Client: The target is a DUF3060 domain-containing protein from Roseateles. Its site is a run of strands and adjoining loops, rich in glycine, serine and alanine, with a methionine and several acidic residues.

Target sequence: MICTIAIAALPLSVHAQPKGVGAIEVNDKVISISGNGHQRTFPCNGRKLEVMGSDHVVTTTGECSHVDVSGANNTVNTAIQAKGVLEVAGANQKVNWKAAGEIRQEISGSDHRIVRVP

Starting minibinder, 93 residues: DEDDDEEVDRVIKKIAEEVEEEMEEVAKERGGKFSPRVLEEFREFAEQQMTSDSFRRVIREQVKKNPGSLERVIRAFVGFFLKAFERFLDRND

Modelled complex:
């Protein structure tokens, strides 16, 4: 199965590794960060924040309606609307979040540090 | 050290195997509506993740820290990749 998902033994430099690599898509509904090692700040403006991959450091201003942090070793500092959603999956995710009201949390995986801040 | 690298490879292979096994079910649940391009794009993303130094480092740390809990680590990453696959299906549908 590795042969189907991963092209074995092909360490190409098409996707550079020393700095942030991978797609970032920002539109009027979503802020989506994929790949590895992006360090970015976005005004969330009620959008969904999706952080997928590894070693990302993402900070938002304003409030997000939904925050999804999936993968490994990501750091996210964000604010979530009341009745919004926080999803965290994978390993070693660090999420500092604030909200003016209650949110729904869906957390799976291991070794996360998820902290509500004032 | 070589034993850790062998275990890391085994864990990554297991993740890849389980993702591939479950991708068919995810696609069926969504009506099977996707182009071959979507599948190719996801597989490129997954390969890039699984061969990256960052991903291997996280797995290596988990192997050293939680040798008795690797099943939980594997399931967490399978969950990550399947969620990513759903997002690829959504973006291209």
């Amino acid at each position: 199965m590795i042969c189907t998902i991963a092209i074995a033994a092909l360490p190409l430099s098409v996707h550079a590794q020393p700095k942030g690599v991978g797609a970032i898509e920002v539109n009027d509904k979503v802020i989506s960060i994929s790949g590895n090692g992006h360090q970015r700040t976005f005004p969330c403006n009620g959008r969904k924040l999706e952080v997928m991959g590894s070693d990302h450091v993402v900070t938002t201003t304003g409030e997000c309606s939904h925050v999804d942090v999936s993968g490994a070793n990501n750091t996210v500092n964000t604010a979530i609307q009341a009745k919004g959603v926080l999803e965290v999956a994978g390993a070693n995710q660090k999420v500092n979040w604030k909200a003016a009201g209650e949110i729904r949390q869906e957390i799976s995986g291991s070794d996360h540090r998820i902290v509500r801040v004032p | 050290d070589e034993d850790d690298d062998e275990e890391v490879d085994r864990v990554i292979k297991k993740i890849a195997e389980e993702v591939e096994e479950e991708m068919e079910e995810v696609a069926k649940e969504r009506g099977g509506k996707f182009s071959p391009r979507v599948l190719e794009e996801f597989r490129e993303f997954a390969e890039q993740q699984m061969t990256s130094d960052s991903f291997r480092r996280v797995i290596r740390e988990q192997v050293k820290k939680n040798p008795g809990s690797l099943e939980r680590v594997i399931r967490a990453f399978v969950g990550f990749f399947l969620k990513a696959f759903e997002r690829f299906l959504d973006r291209n549908d």

Consultant: Every structure here is a model of the two proteins together, so every binding outcome is a prediction.

Client: What does E20I do in the binder's first helix?

Consultant: Computed binding stays about level, so the start remains the baseline. Glu20 rests against the target's Thr4, whereas isoleucine finds no lasting partner. That contact seems to matter little.

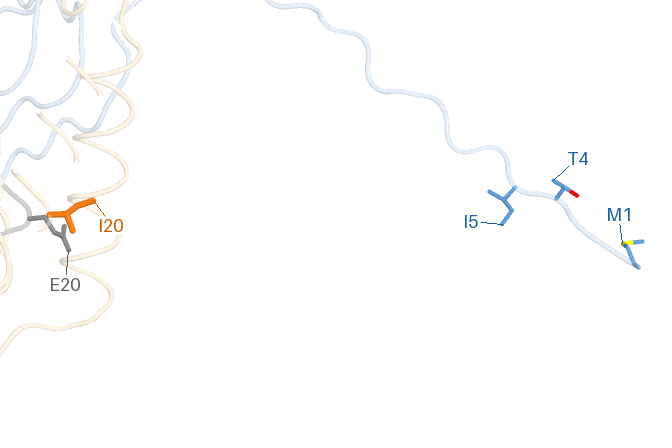
E20I is shown with the old side chain in gray, the new one in orange, and target Met1, Thr4 and Ile5 in blue. The close-ups each come from a single predicted structure, whose polar contacts are dashed; some don't hold up in repeat predictions, and the text doesn't count them.

Client: And A16K, in the same helix?

Consultant: Predicted affinity is essentially unchanged, and alanine stays. Neither side chain engages the target steadily.

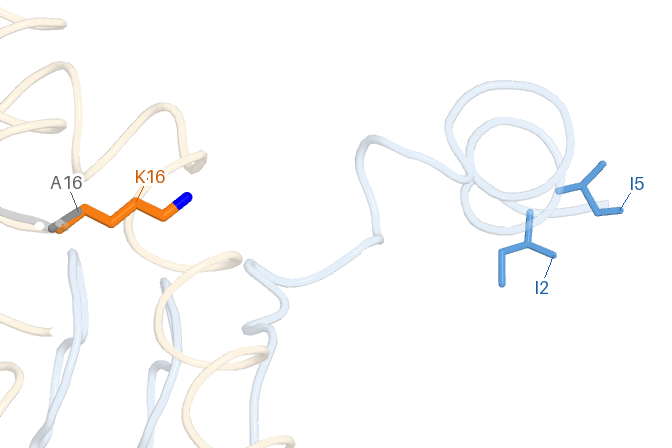
A16K is shown with target Ile2 and Ile5.

Client: What about S52I, in the loop after helix 2?

Consultant: This mutant is a far better predicted binder and becomes the baseline. Ser52 only grazes target Asn36, and isoleucine has no steady contact, so direct packing doesn't explain the gain. The binder repositions, which may be what helps: its Gln48 and Gln49 gain backbone hydrogen bonds with target Asn36 and Ser54, respectively, though some other polar contacts are lost.

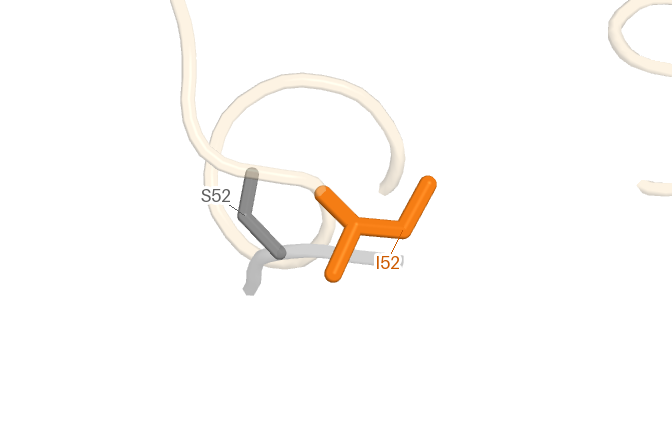
S52I is shown with the old binder laid onto the new pose.

Client: How does Q48N fare in helix 2?

Consultant: It underperforms in silico. Gln48 lies against target Val21 and makes that backbone bond with Asn36. Asparagine, one carbon shorter, only brushes them, suggesting that reach matters here.

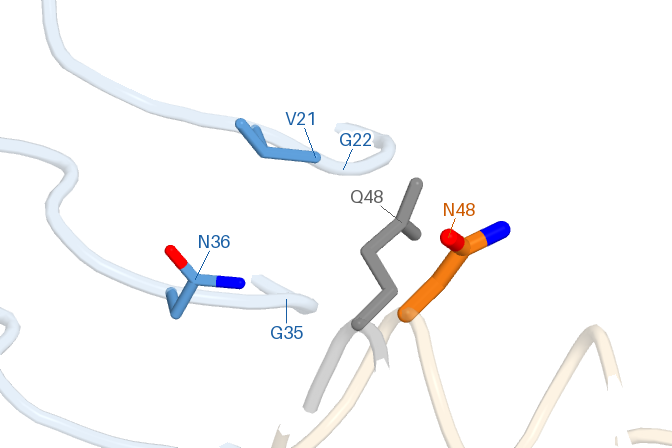
Q48N appears with target Val21, Gly35 and Asn36.

Client: Suppose helix 4 takes V73N/A84W together.

Consultant: Computed binding goes down. Both positions originally have only glancing contacts. Now Asn73 hydrogen-bonds to target Ser110, and Trp84 covers target Met52, Gly53, Ser70 and Gly71. But the binder shifts, and its Gln62, Phe80 and Lys83 each lose a packing partner. The bulky tryptophan may disturb the fit, though neither change is isolated.

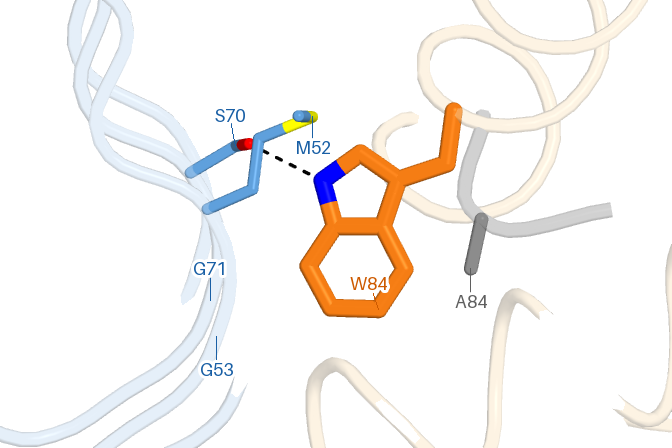
A84W appears with target Met52, Gly53, Ser70 and Gly71.

Client: What happens with F80A, also in helix 4?

Consultant: Predicted affinity falls sharply, and the mutant has no reliable docked position. The Phe80 ring lies over target Met52, Gly53, Ser70 and Gly71. Glycines leave backbone exposed for a flat ring to cover, which alanine presumably cannot do.

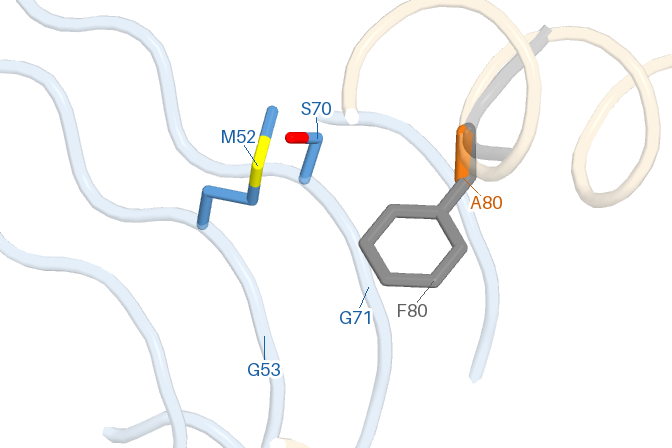
F80A is laid onto the earlier pose beside target Met52, Gly53, Ser70 and Gly71.

Client: And Q49N, back in helix 2?

Consultant: That is expected to be a weaker binder. Asparagine keeps the hydrogen bond to target Gly35's backbone and adds packing against target Met52, but loses one of the bonds with target Ser54. The longer glutamine probably spans this spot better.

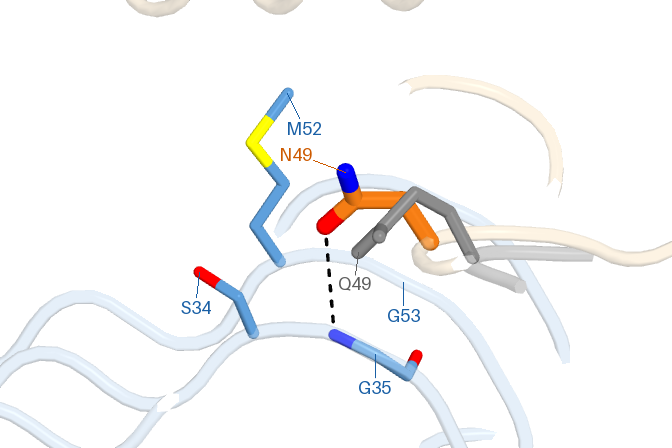
Q49N is shown with target Ser34, Gly35, Met52 and Gly53.

Client: What does R72L do in helix 4?

Consultant: Computed binding goes down steeply. Arg72 merely skims target Gly109 and leucine holds nothing, so local contacts don't account for it. The binder moves, however, and gives up the backbone bonds that its Gln48 and Gln49 gained with S52I.

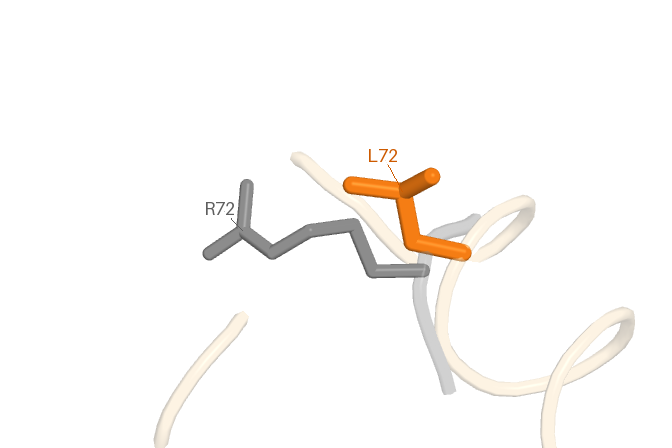
R72L is shown with the old binder laid onto the new pose.

Client: How about an acid at binder position 48, Q48D?

Consultant: It is a poorer predicted binder. The backbone bond with target Asn36 survives, but packing against target Val21 goes. As with asparagine, the side chain may be too short.

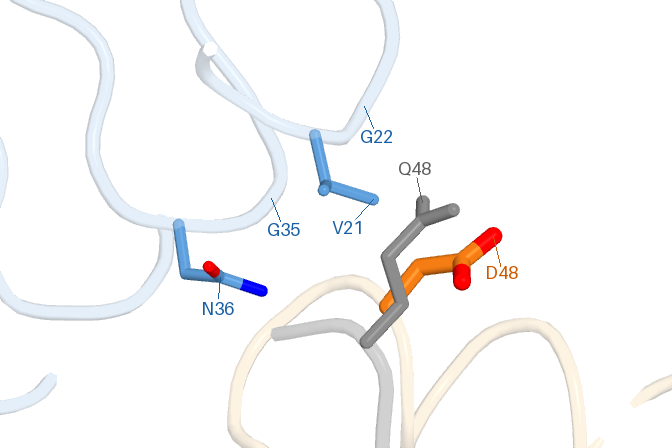
Q48D appears with target Val21, Gly35 and Asn36.

Client: What comes of V58T/R87N, in helices 3 and 4?

Consultant: Predicted affinity rises, and both changes join the baseline. Val58 sits against target Ala72, while the similarly sized threonine offers a hydroxyl and hydrogen-bonds to target Asn73. Arg87 bonds to target Ser32; Asn87 instead bonds to target Lys48 and Asp68 and nestles against Glu50 and Met52. An amide both donates and accepts hydrogen bonds, which plausibly suits that patch of mixed charge. The binder also resettles, bringing its Phe45 onto the target and shedding the backbone bonds of its Gln48 and Gln49, so those appear dispensable. Neither change can take the credit alone.

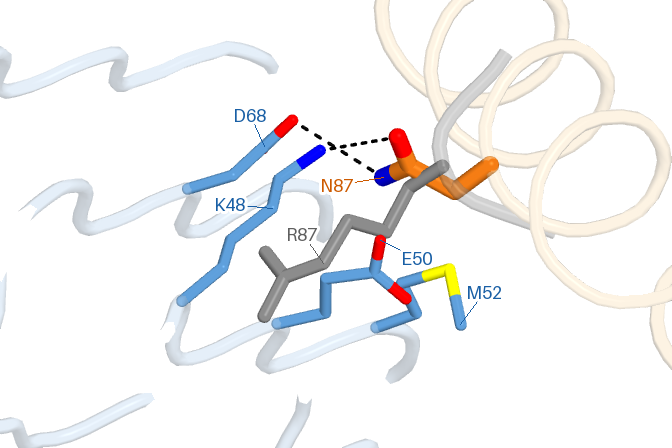
R87N is shown with target Lys48, Glu50, Met52 and Asp68, the old binder laid onto the new pose.

Client: From there, what does A84M do?

Consultant: It underperforms badly in silico, with no trustworthy placement on the target. Ala84 now fits against target Met52, and there may be too little room for a longer side chain.

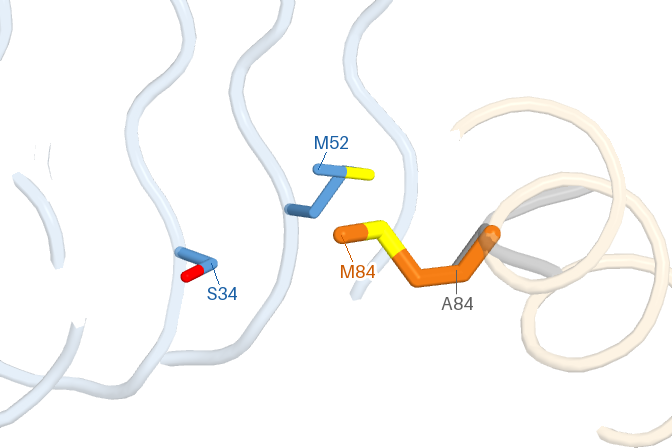
A84M is laid onto the earlier pose beside target Ser34 and Met52.

Client: And F80Y?

Consultant: Computed binding goes down. Tyrosine still covers target Ser70 and Gly71 but loses Gly53. Accommodating its hydroxyl may nudge the ring out of place.

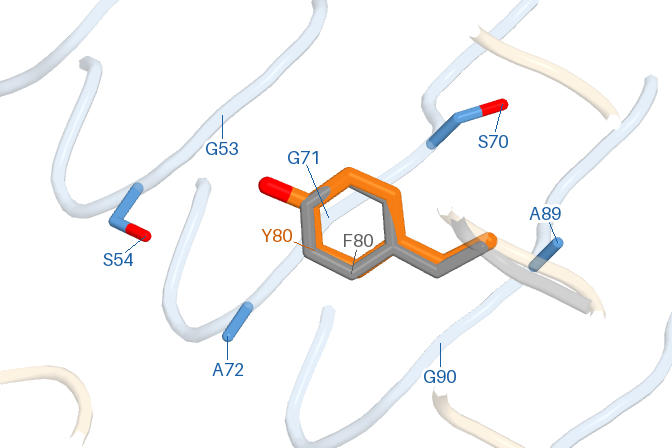
F80Y appears with target Gly53, Ser70, Gly71 and their neighbors.

Client: What about R91H, near the end of helix 4?

Consultant: Predicted affinity holds about steady, and arginine stays. Its salt bridge with target Glu25 gives way to histidine's hydrogen bond and packing with target Glu50, apparently an even trade.

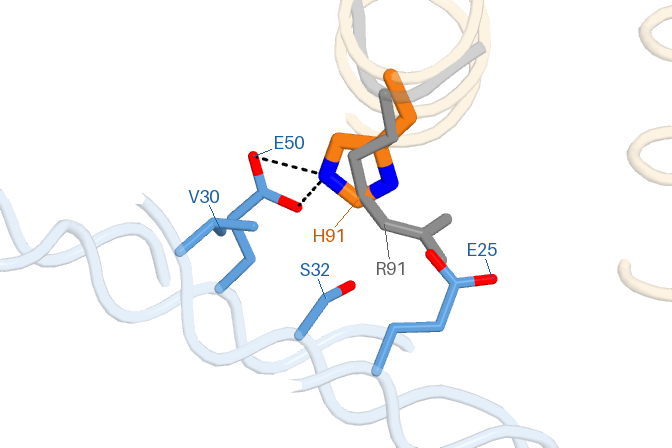
R91H is shown with target Glu25, Val30, Ser32 and Glu50.

Client: How does F55V fare in helix 3?

Consultant: It outperforms the baseline in silico and is carried forward. Either side chain only brushes the target, so the benefit is probably indirect, perhaps from a smaller residue letting the helices settle. Binder Ser54 gains a backbone hydrogen bond with target Asn73, and binder Gln62 and Phe77 gain packing against target Asp111 and Ala72, respectively. Among the losses is the bond from binder Gln48 to target Asn36.

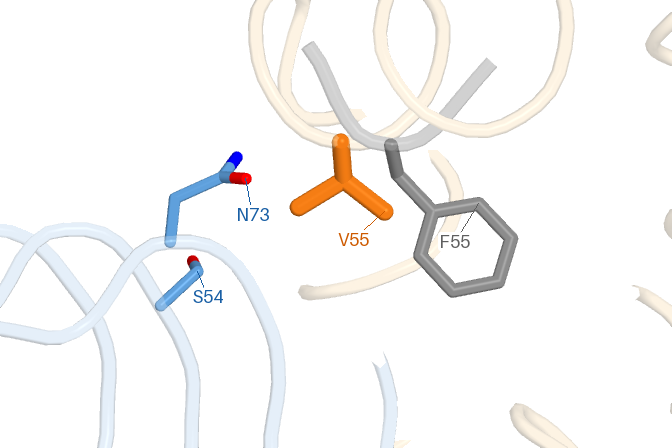
F55V appears with target Ser54 and Asn73.

Client: What does Q48D do on this baseline?

Consultant: The mutant is expected to be a much weaker binder, and its docking is uncertain. Gln48 has no steady target contact here, so lost packing can't explain it. Extra negative charge facing an acidic target is one possibility.

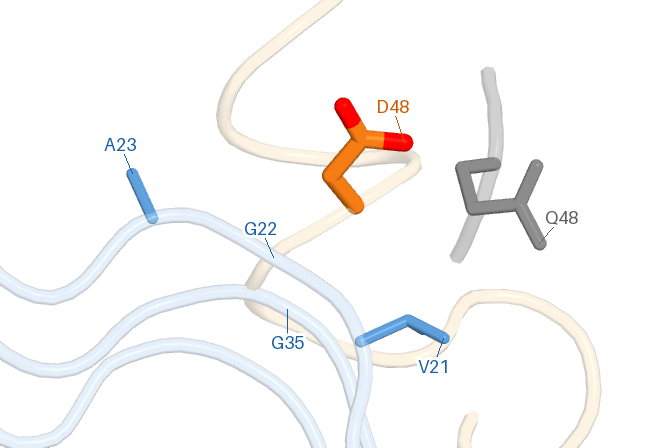
Q48D is laid onto the earlier pose beside target Val21, Gly22, Ala23 and Gly35.

Client: And the combination Q48D/A84M?

Consultant: Predicted affinity falls a long way. Asp48 makes no lasting contact, while Met84 presses on target Met52 and Ser70, which alanine only grazes. Binder Phe45 loses its hold on target Met52 and Gly53, and binder Asp90 comes near the like-charged target Glu50. Each change is unfavorable alone in an earlier mutant, so both may contribute.

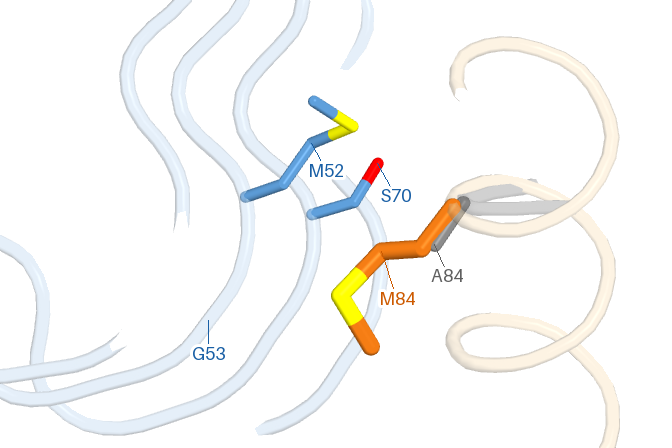
A84M appears with target Met52, Gly53 and Ser70.

Client: What about V11M/F80A, in helices 1 and 4?

Consultant: Computed binding is about the same, so the baseline stands. Neither valine nor methionine at binder position 11 engages the target. Ala80 trades the ring's contacts for target Ala89, while binder Phe45, Ala84 and Asn87 gain contacts with target Gly35, Met52 and Lys48, respectively. These may compensate. The cost of losing the ring seems to depend on context, though any effect of V11M can't be separated from that of the newer baseline.

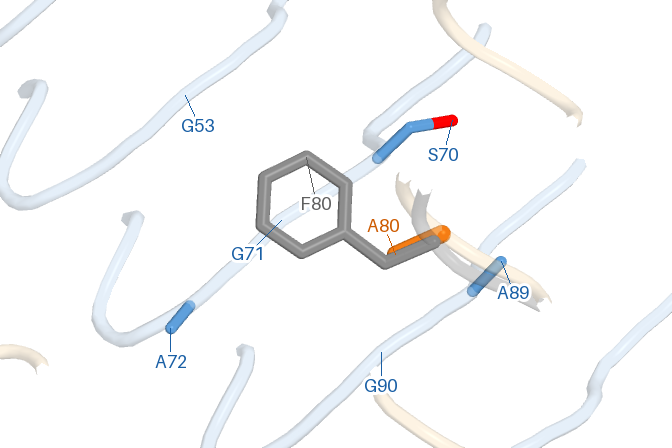
F80A is shown with target Gly53, Ser70, Gly71 and Ala89.

Client: Which design comes out best overall?

Consultant: The one carrying S52I/F55V/V58T/R87N, a far better predicted binder than the start, with a confidently modeled interface.

Its sequence: DEDDDEEVDRVIKKIAEEVEEEMEEVAKERGGKFSPRVLEEFREFAEQQMTIDSVRRTIREQVKKNPGSLERVIRAFVGFFLKAFENFLDRND

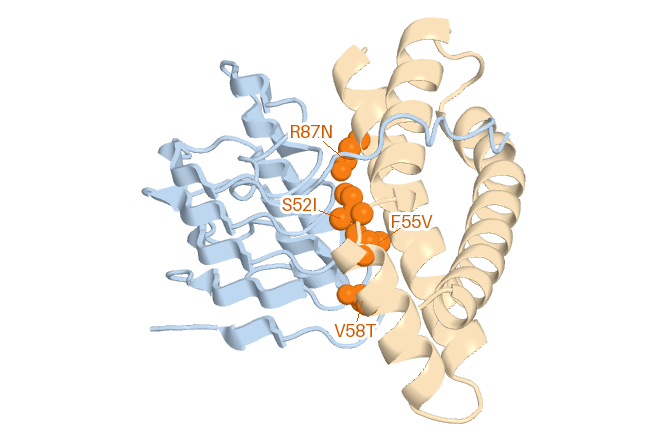
The final complex shows the target in pale blue, the binder in pale orange, and side chains changed from the start as orange spheres.

Client: So what does this target want from a binder?

Consultant: The predictions favor flat, nonpolar side chains over the target's Met52 and the small residues Gly53, Gly71, Ala72 and Ala91, supplied by binder Phe45, Phe77, Phe80 and Phe88. Around them go hydrogen-bonding groups: binder Gln49 for target Gly35 and Ser54, Thr58 for target Asn73, Gln62 for target Ser110 and Asp111, and Asn87 for target Asp68. Binder Lys65, Lys83 and Arg91 pair with the target's acids, though histidine does about as well at 91.

Within the binder, the predictions also favor Ile52, Val55 and Arg72, seemingly through how the whole protein sits. They disfavor shortening Gln48 or Gln49, an acid at 48, bulk at 84 and tyrosine at 80. Alanine at 80 is tolerated in one setting but very costly in another, so phenylalanine is the safer choice.